Engineer: The target is the class F sortase from Nocardioides gansuensis.

Target sequence: MSRGTPARVEGPTQALDPAGSPTVAASPSSRSFGPPLVSSGPRHHLPAGPPLHVAVPSLGLAAHVVPVSADGRTLNPPGDPGVLGWWVGGAWAGAGRGSALVTGHTVHAGGGALDDLERIRPGAQVQVRTTRGQIDYVVTDVAVLGKEEIARRAPELFSQEVAGRLVLVTCEDWDGEGYRSNVVVTARPRR

Starting minibinder: MSEFVYMAEITDSETGEVYAYFAFKTKNGNYFIIVSDEDGKKTILNLSKEDFDKIVAELKKLQ

Predicted structure:
Amino acid sequence: MSRGTPARVEGPTQALDPAGSPTVAASPSSRSFGPPLVSSGPRHHLPAGPPLHVAVPSLGLAAHVVPVSADGRTLNPPGDPGVLGWWVGGAWAGAGRGSALVTGHTVHAGGGALDDLERIRPGAQVQVRTTRGQIDYVVTDVAVLGKEEIARRAPELFSQEVAGRLVLVTCEDWDGEGYRSNVVVTARPRR
Amino acid sequence: MSEFVYMAEITDSETGEVYAYFAFKTKNGNYFIIVSDEDGKKTILNLSKEDFDKIVAELKKLQ
Repeated sequence: MSRGTPARVEGPTQALDPAGSPTVAASPSSRSFGPPLVSSGPRHHLPAGPPLHVAVPSLGLAAHVVPVSADGRTLNPPGDPGVLGWWVGGAWAGAGRGSALVTGHTVHAGGGALDDLERIRPGAQVQVRTTRGQIDYVVTDVAVLGKEEIARRAPELFSQEVAGRLVLVTCEDWDGEGYRSNVVVTARPRR
Repeated sequence: MSEFVYMAEITDSETGEVYAYFAFKTKNGNYFIIVSDEDGKKTILNLSKEDFDKIVAELKKLQ
């Protein structure tokens, strides 16, 4: 029997309740809040779902994905640096609207799931597996940003009011040295 | 930091709608539960440990 407990290797993550997403319990049979801005995708029949695995063949990158919640406005990857985190408040992979936000560590000594992400180029393939199948994405944008710039551009970079896309983002890892830039990769399903 | 505990994919047997269920345990020992669908609709419950245990106990009676 394998050891199923995910290991956490990073220092403490902040625990915040999800107060930034106030909840009104809605009847399951009531069906939309206002006009359907973001819910009905176009004519895709992608195998949409929460992402379970991400691969970037050009980088030899492959990692499992687990769901994560935000602490206030902060999205932290899982404690295991080799595992990615998908924000449960964002879109499913393959959804017709919104950003599926997947975050991961970089680690100077190695072992971070996104260690080589900054080497990705537009046009590269990203493969995401859900319970329904595989979605092939093509990278459309790569940005290497400092903390101030990512904060300034966050509404654009992580918007949920966009055509369906995948966003991979490195989480800044502290290893006793200075701060590092974040890499933000945007990808869209390949037609 | 809330700790991820469990996820399931659930299909409503009457409508065929697919939902993803996720549960997190908060540092206070309470639970954050979110259910989402492909259209981006989300339902969130913040449950005390006491209410969570009660719901689990009642659901086990259905087995």

None of these binders has been made or tested; their structures and binding effects are all predicted.

Is Glu9Asp/Phe32Asn/Lys42Arg a predicted improvement over the starting design?

Analyst: No, it's a predicted step backward. In the starting binder, Glu9 hydrogen-bonds to target Thr131 and forms a salt bridge with Arg132, Phe32 lies against target Pro18 and Ser69, and Lys42 hydrogen-bonds to the backbone of target Gly89. The variant has no reliable placement, so its contacts are unknown and no single replacement can be blamed.

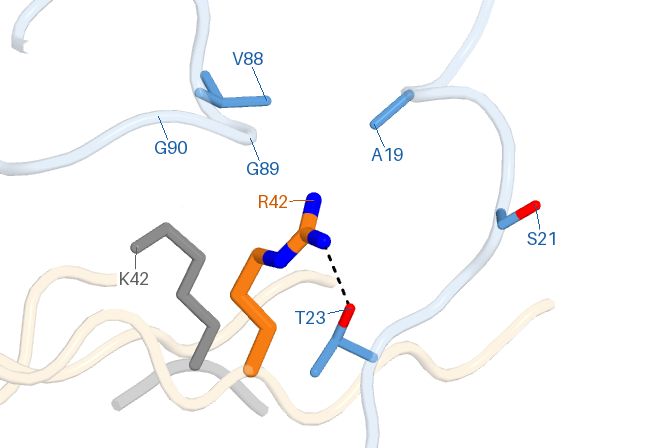
Lys42Arg near target Val88, Gly89 and Gly90, with the old side chain gray, the new one orange and target residues blue. These views use one predicted model apiece and draw its polar contacts as dashes; the discussion ignores those that don't recur across predictions.

Engineer: Does Glu9Val alone raise predicted binding?

Analyst: It does, by a wide margin. Valine, on the binder's first strand, gives up the hydrogen bond and salt bridge but keeps touching target Thr131 and adds Pro50. The binder shifts, and its Glu38 now pairs with target Arg132. A compact nonpolar group probably suits the proline ring better than a charge, which is costly to strip of water. This becomes the baseline.

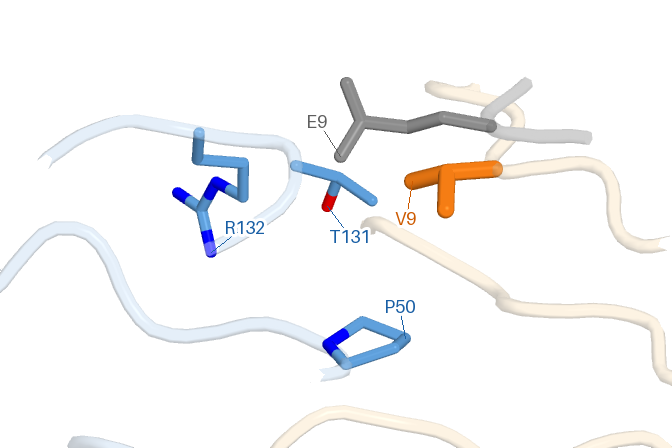
Glu9Val with target Pro50, Thr131 and Arg132.

Engineer: Would Phe22His/Val35Pro/Asn46His hurt the binder's modelled grip?

Analyst: Yes, it is expected to weaken it severely. Binder Phe22 normally nestles among target Pro50, Pro67, Trp86 and Val88, while Val35 and Asn46 make little or no contact. Histidine could be too polar for that patch, and proline could disrupt the third strand, but the variant gives no dependable complex in which to check.

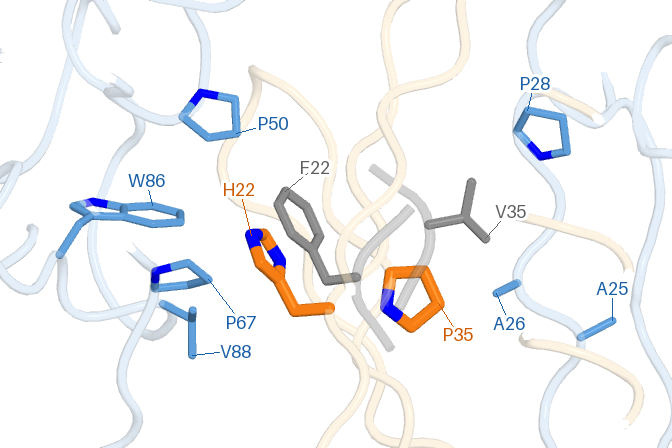
Phe22His and Val35Pro, with target residues including Pro50, Pro67, Trp86 and Val88.

Engineer: Should I prioritize Ile44Thr?

Analyst: No, predicted binding falls sharply. Ile44, on the binder's fourth strand, only grazes target Pro18 and Ala19, and threonine makes no lasting contact. The binder moves, gaining contacts with target Ser69 and Ala95 while its Lys42 loses a hydrogen bond to the backbone of target Val88. These small changes don't explain so large a drop.

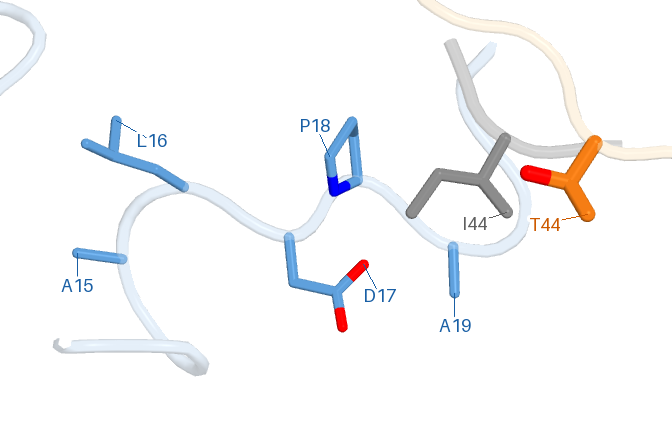
Ile44Thr near target Pro18 and Ala19.

Engineer: Is Phe4Val/Val9Ile/Phe22Tyr an improvement over the baseline?

Analyst: No, it's a big step backward in the predictions, with no trustworthy binding position. All three binder sites touch target prolines in the baseline: Phe4 meets Pro67, Val9 meets Pro50, and Phe22 meets both. Shrinking one side chain, enlarging another and adding a hydroxyl to the third may spoil the fit, but their effects can't be separated.

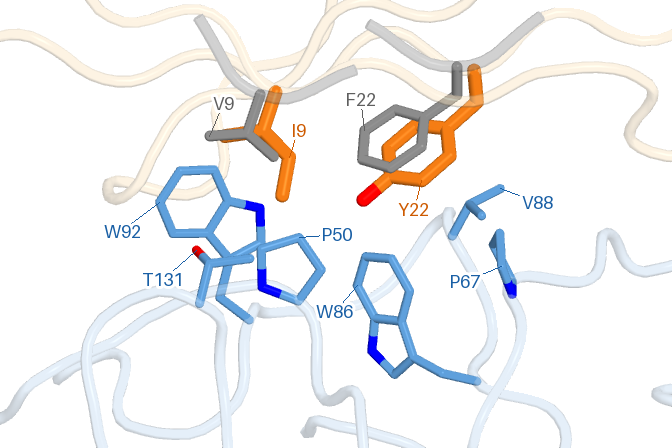
Phe22Tyr and Val9Ile, with target residues including Pro50, Pro67, Trp86 and Thr131.

Engineer: Does Lys42Arg by itself raise binding?

Analyst: It doesn't; predicted binding is about flat. Binder Lys42 already rests on target Gly89 and hydrogen-bonds to the backbone at Val88 and Gly90. Arginine keeps these contacts and adds a bond to the Gly89 backbone. Either long, positive side chain seems able to serve this loop, and the extra bond brings no clear gain. Lysine stays.

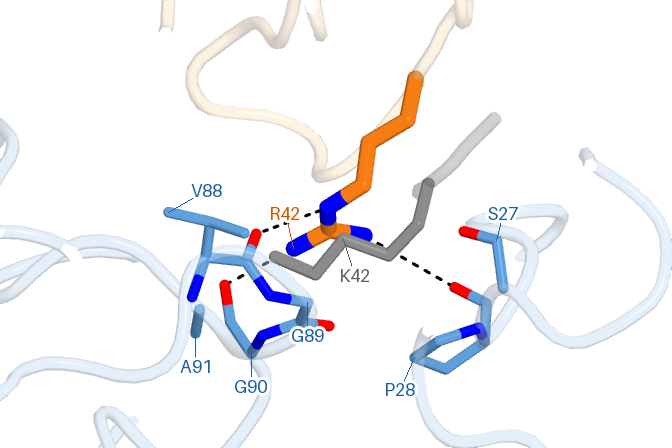
Lys42Arg beside target Val88, Gly89 and Gly90.

Engineer: Would Phe4Tyr/Tyr19His/Ser36Ala hurt the grip?

Analyst: Yes, it is predicted to weaken binding. Binder Tyr4 keeps target Pro67 and adds Val66, but Ala36 cannot make serine's hydrogen bond to target Trp92, and His19 loses tyrosine's faint contact with it. As the binder shifts, its Ala20 leaves target Pro50 and its Lys42 loses the bonds to target Val88 and Gly90. The missing hydrogen bonds may matter, though no replacement is isolated.

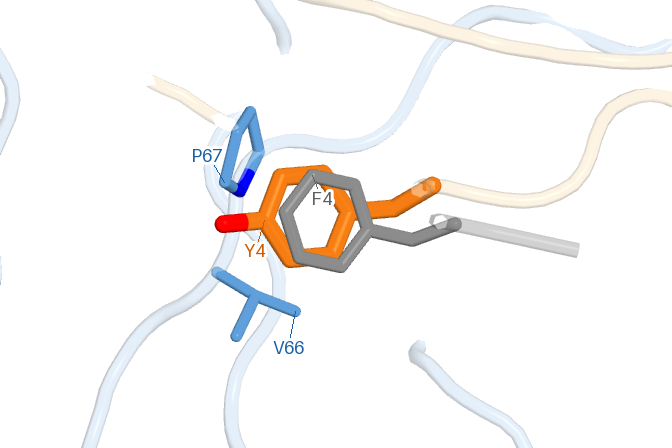
Phe4Tyr with target Val66 and Pro67.

Engineer: Should I prioritize Phe22Trp/Ser36Tyr/Asp51Val?

Analyst: No, expected binding falls steeply, and the variant finds no convincing fit. Larger rings replace binder Phe22, in the patch around target Trp86, and Ser36, beside target Trp92. Crowding is plausible but unproven. Asp51, on the binder's helix, has no stable target contact to lose.

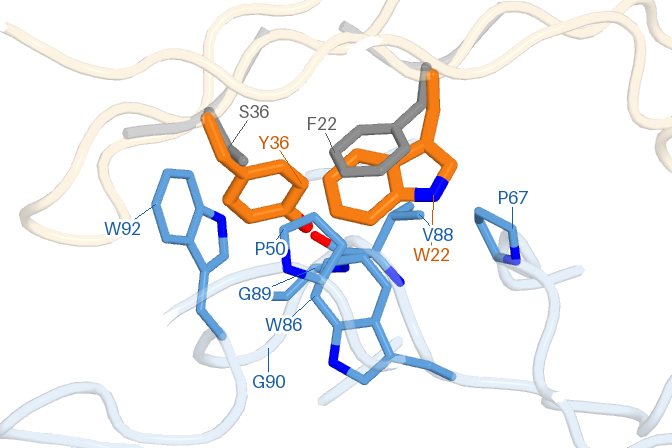
Phe22Trp and Ser36Tyr, laid onto the earlier design's pose, with target residues including Pro50, Trp86, Val88 and Trp92.

Engineer: Is Asn30Lys an improvement over the baseline?

Analyst: No, it's predicted to be roughly on par. Neither residue at this site on the binder's third strand holds a contact with the target, so the added charge presumably faces water. The baseline stands.

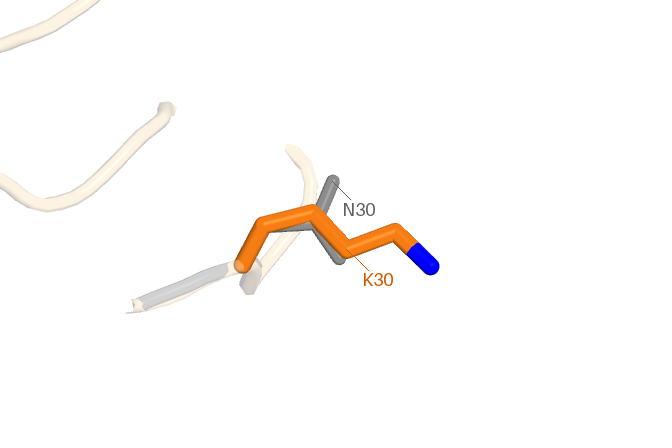
Asn30Lys, with the old binder laid onto the new pose and no target residue close enough to draw.

Engineer: Does Asn46Val raise binding?

Analyst: It doesn't; it lowers predicted binding. Asn46, on the binder's fourth strand, just brushes target Ser21 and Pro22. Valine loses even that and the binder shifts, but such marginal contacts hardly account for the decline.

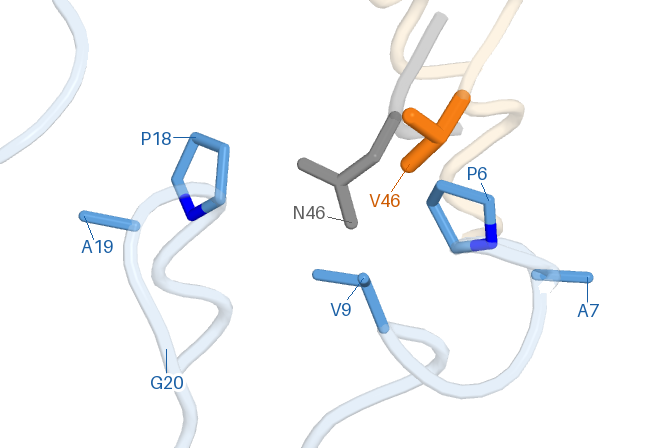
Asn46Val, with target residues including Pro18, Ala19 and Gly20.

Engineer: Would Val35Phe hurt the grip?

Analyst: Yes, the modelled grip weakens. Neither side chain engages the target steadily, yet binder Ala20 loses its contact with target Pro50. The effect may be indirect, with the bulky ring on the third strand altering how the binder's sheet sits.

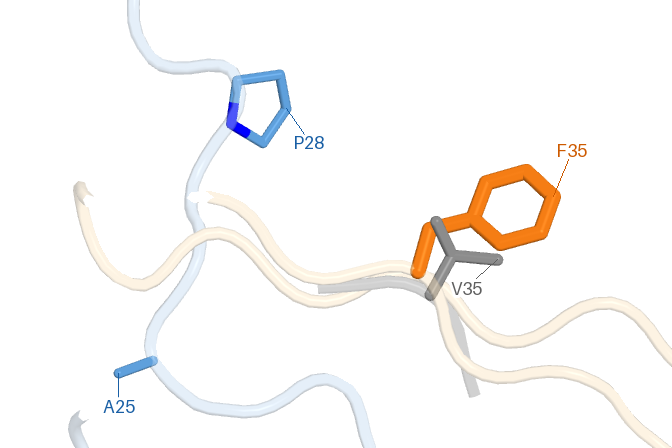
Val35Phe near target Ala25 and Pro28.

Engineer: Should I prioritize Glu38Asp?

Analyst: No, computed binding falls. From a binder loop, Glu38 lies against target Ala48 and Trp92 and forms the salt bridge with Arg132. Aspartate retains only the Trp92 contact. The charge is the same, so the likely problem is reach: the side chain is one carbon shorter.

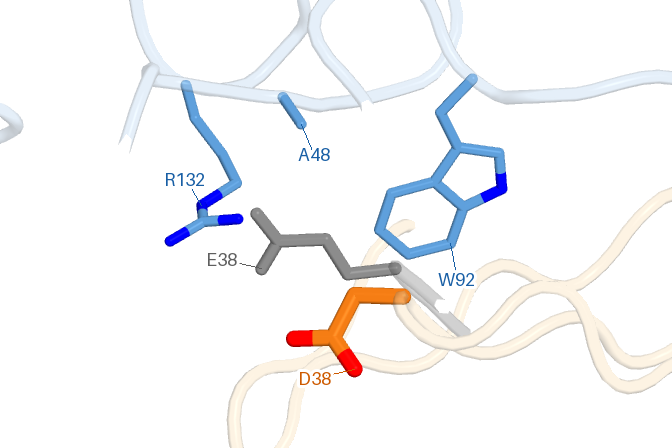
Glu38Asp with target Ala48, Trp92 and Arg132.

Engineer: Is Phe4Leu an improvement over the baseline?

Analyst: No, it's a predicted step backward. Leucine still touches target Pro67, but the binder resettles. Its Met7 gains contact with that proline while its Phe24 loses it, and its Lys42 loses the bond to target Val88. A flat aromatic face may seat against proline better than a branched chain, helping position the rest of the sheet.

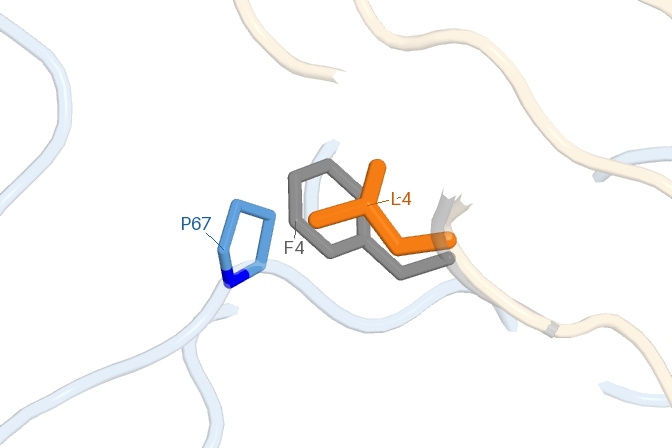
Phe4Leu beside target Pro67, with the old binder laid onto the new pose.

Engineer: Does Asp37Thr raise binding?

Analyst: It does, according to the prediction. Both residues, on the binder's third strand, only skim target Trp92, so the contacts don't explain the gain. Threonine favors strands more than aspartate does and might steady the stretch between binder Ser36 and Glu38, which both engage that tryptophan. The new baseline carries Glu9Val/Asp37Thr.

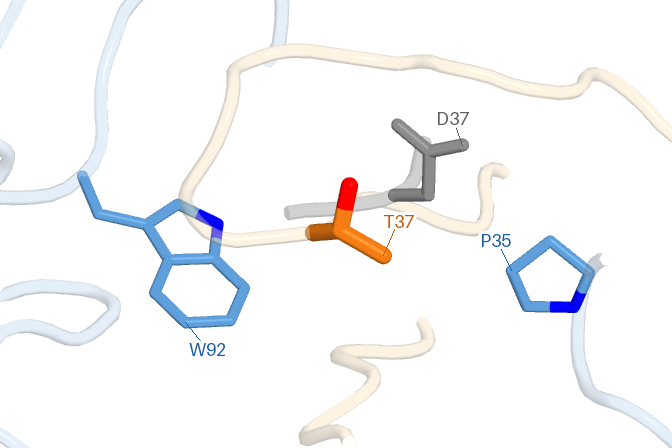
Asp37Thr near target Pro35 and Trp92.

Engineer: Would Glu38Trp hurt the grip?

Analyst: Yes, it is expected to weaken binding greatly. In this baseline, binder Glu38 touches target Ala48, Trp92 and Ala95 and pairs with Arg132. Tryptophan keeps the packing and extends it to target Pro42, His44 and Gly96, but loses the salt bridge. Aspartate lost it too, which suggests that reaching Arg132 with a negative charge matters more here than covering extra surface.

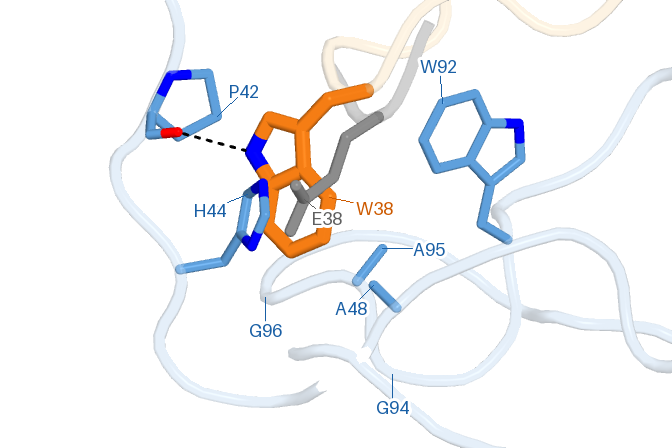
Glu38Trp, with target residues including Pro42, His44, Ala48, Trp92 and Ala95.

Engineer: Should I prioritize Ser13Lys/Glu17Ile/Ile44Thr?

Analyst: Yes, predicted binding rises, and this becomes the baseline. None of these binder positions, in a loop and the second and fourth strands, holds a target contact before or after. The binder shifts, and its Met1 gains a backbone hydrogen bond to target Asp71. No single replacement can take the credit. Ile44Thr alone did badly on an earlier baseline, so either its effect depends on context or the others outweigh it.

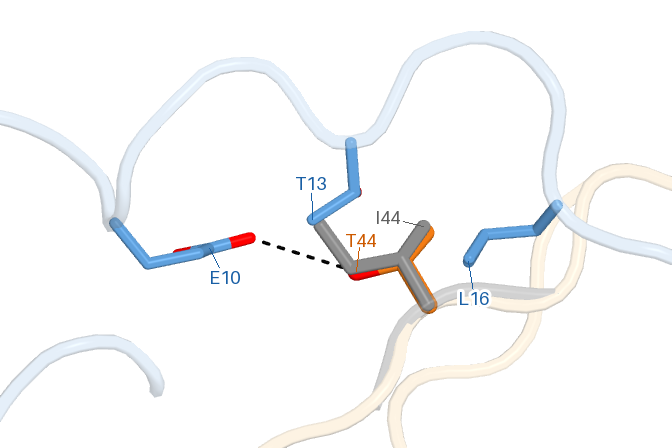
Ile44Thr near target Glu10, Thr13 and Leu16, with the old binder laid onto the new pose.

Engineer: Which design is best overall?

Analyst: That last one, which combines Glu9Val/Ser13Lys/Glu17Ile/Asp37Thr/Ile44Thr. It is predicted to bind far better than the start, and its interface is modelled with confidence.

Its sequence is: MSEFVYMAVITDKETGIVYAYFAFKTKNGNYFIIVSTEDGKKTTLNLSKEDFDKIVAELKKLQ

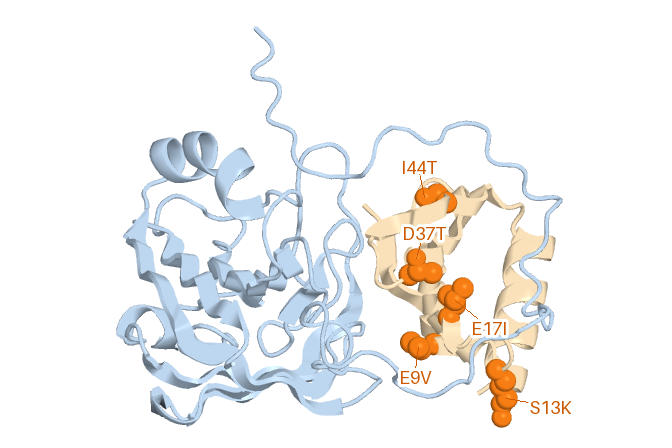
The whole final complex, with the target pale blue, the binder pale orange and side chains that differ from the start as orange spheres.

Engineer: What does this target want from a binder?

Analyst: The predictions favor a nonpolar sheet face over target Pro50, Pro67, Trp86 and Val88. Binder Phe22 sits at its center, with Phe4 and Phe24 also on Pro67, and Met7 and Ala20 on Pro50. They prefer phenylalanine to leucine at binder position 4, and valine to glutamate at position 9.

Around that face, they favor glutamate at binder position 38, long enough to reach target Arg132, and accept lysine or arginine at 42 against the target's backbone from Val88 to Gly90. Binder Ser36 hydrogen-bonds to target Trp92, and threonine beats aspartate at neighboring position 37.

They argue against shortening or enlarging binder Glu38, and against Val35Phe and Asn46Val despite little direct contact there. Every design that replaced binder Phe22 or Ser36 also fared worse, though always alongside other replacements, so keeping both is the cautious choice.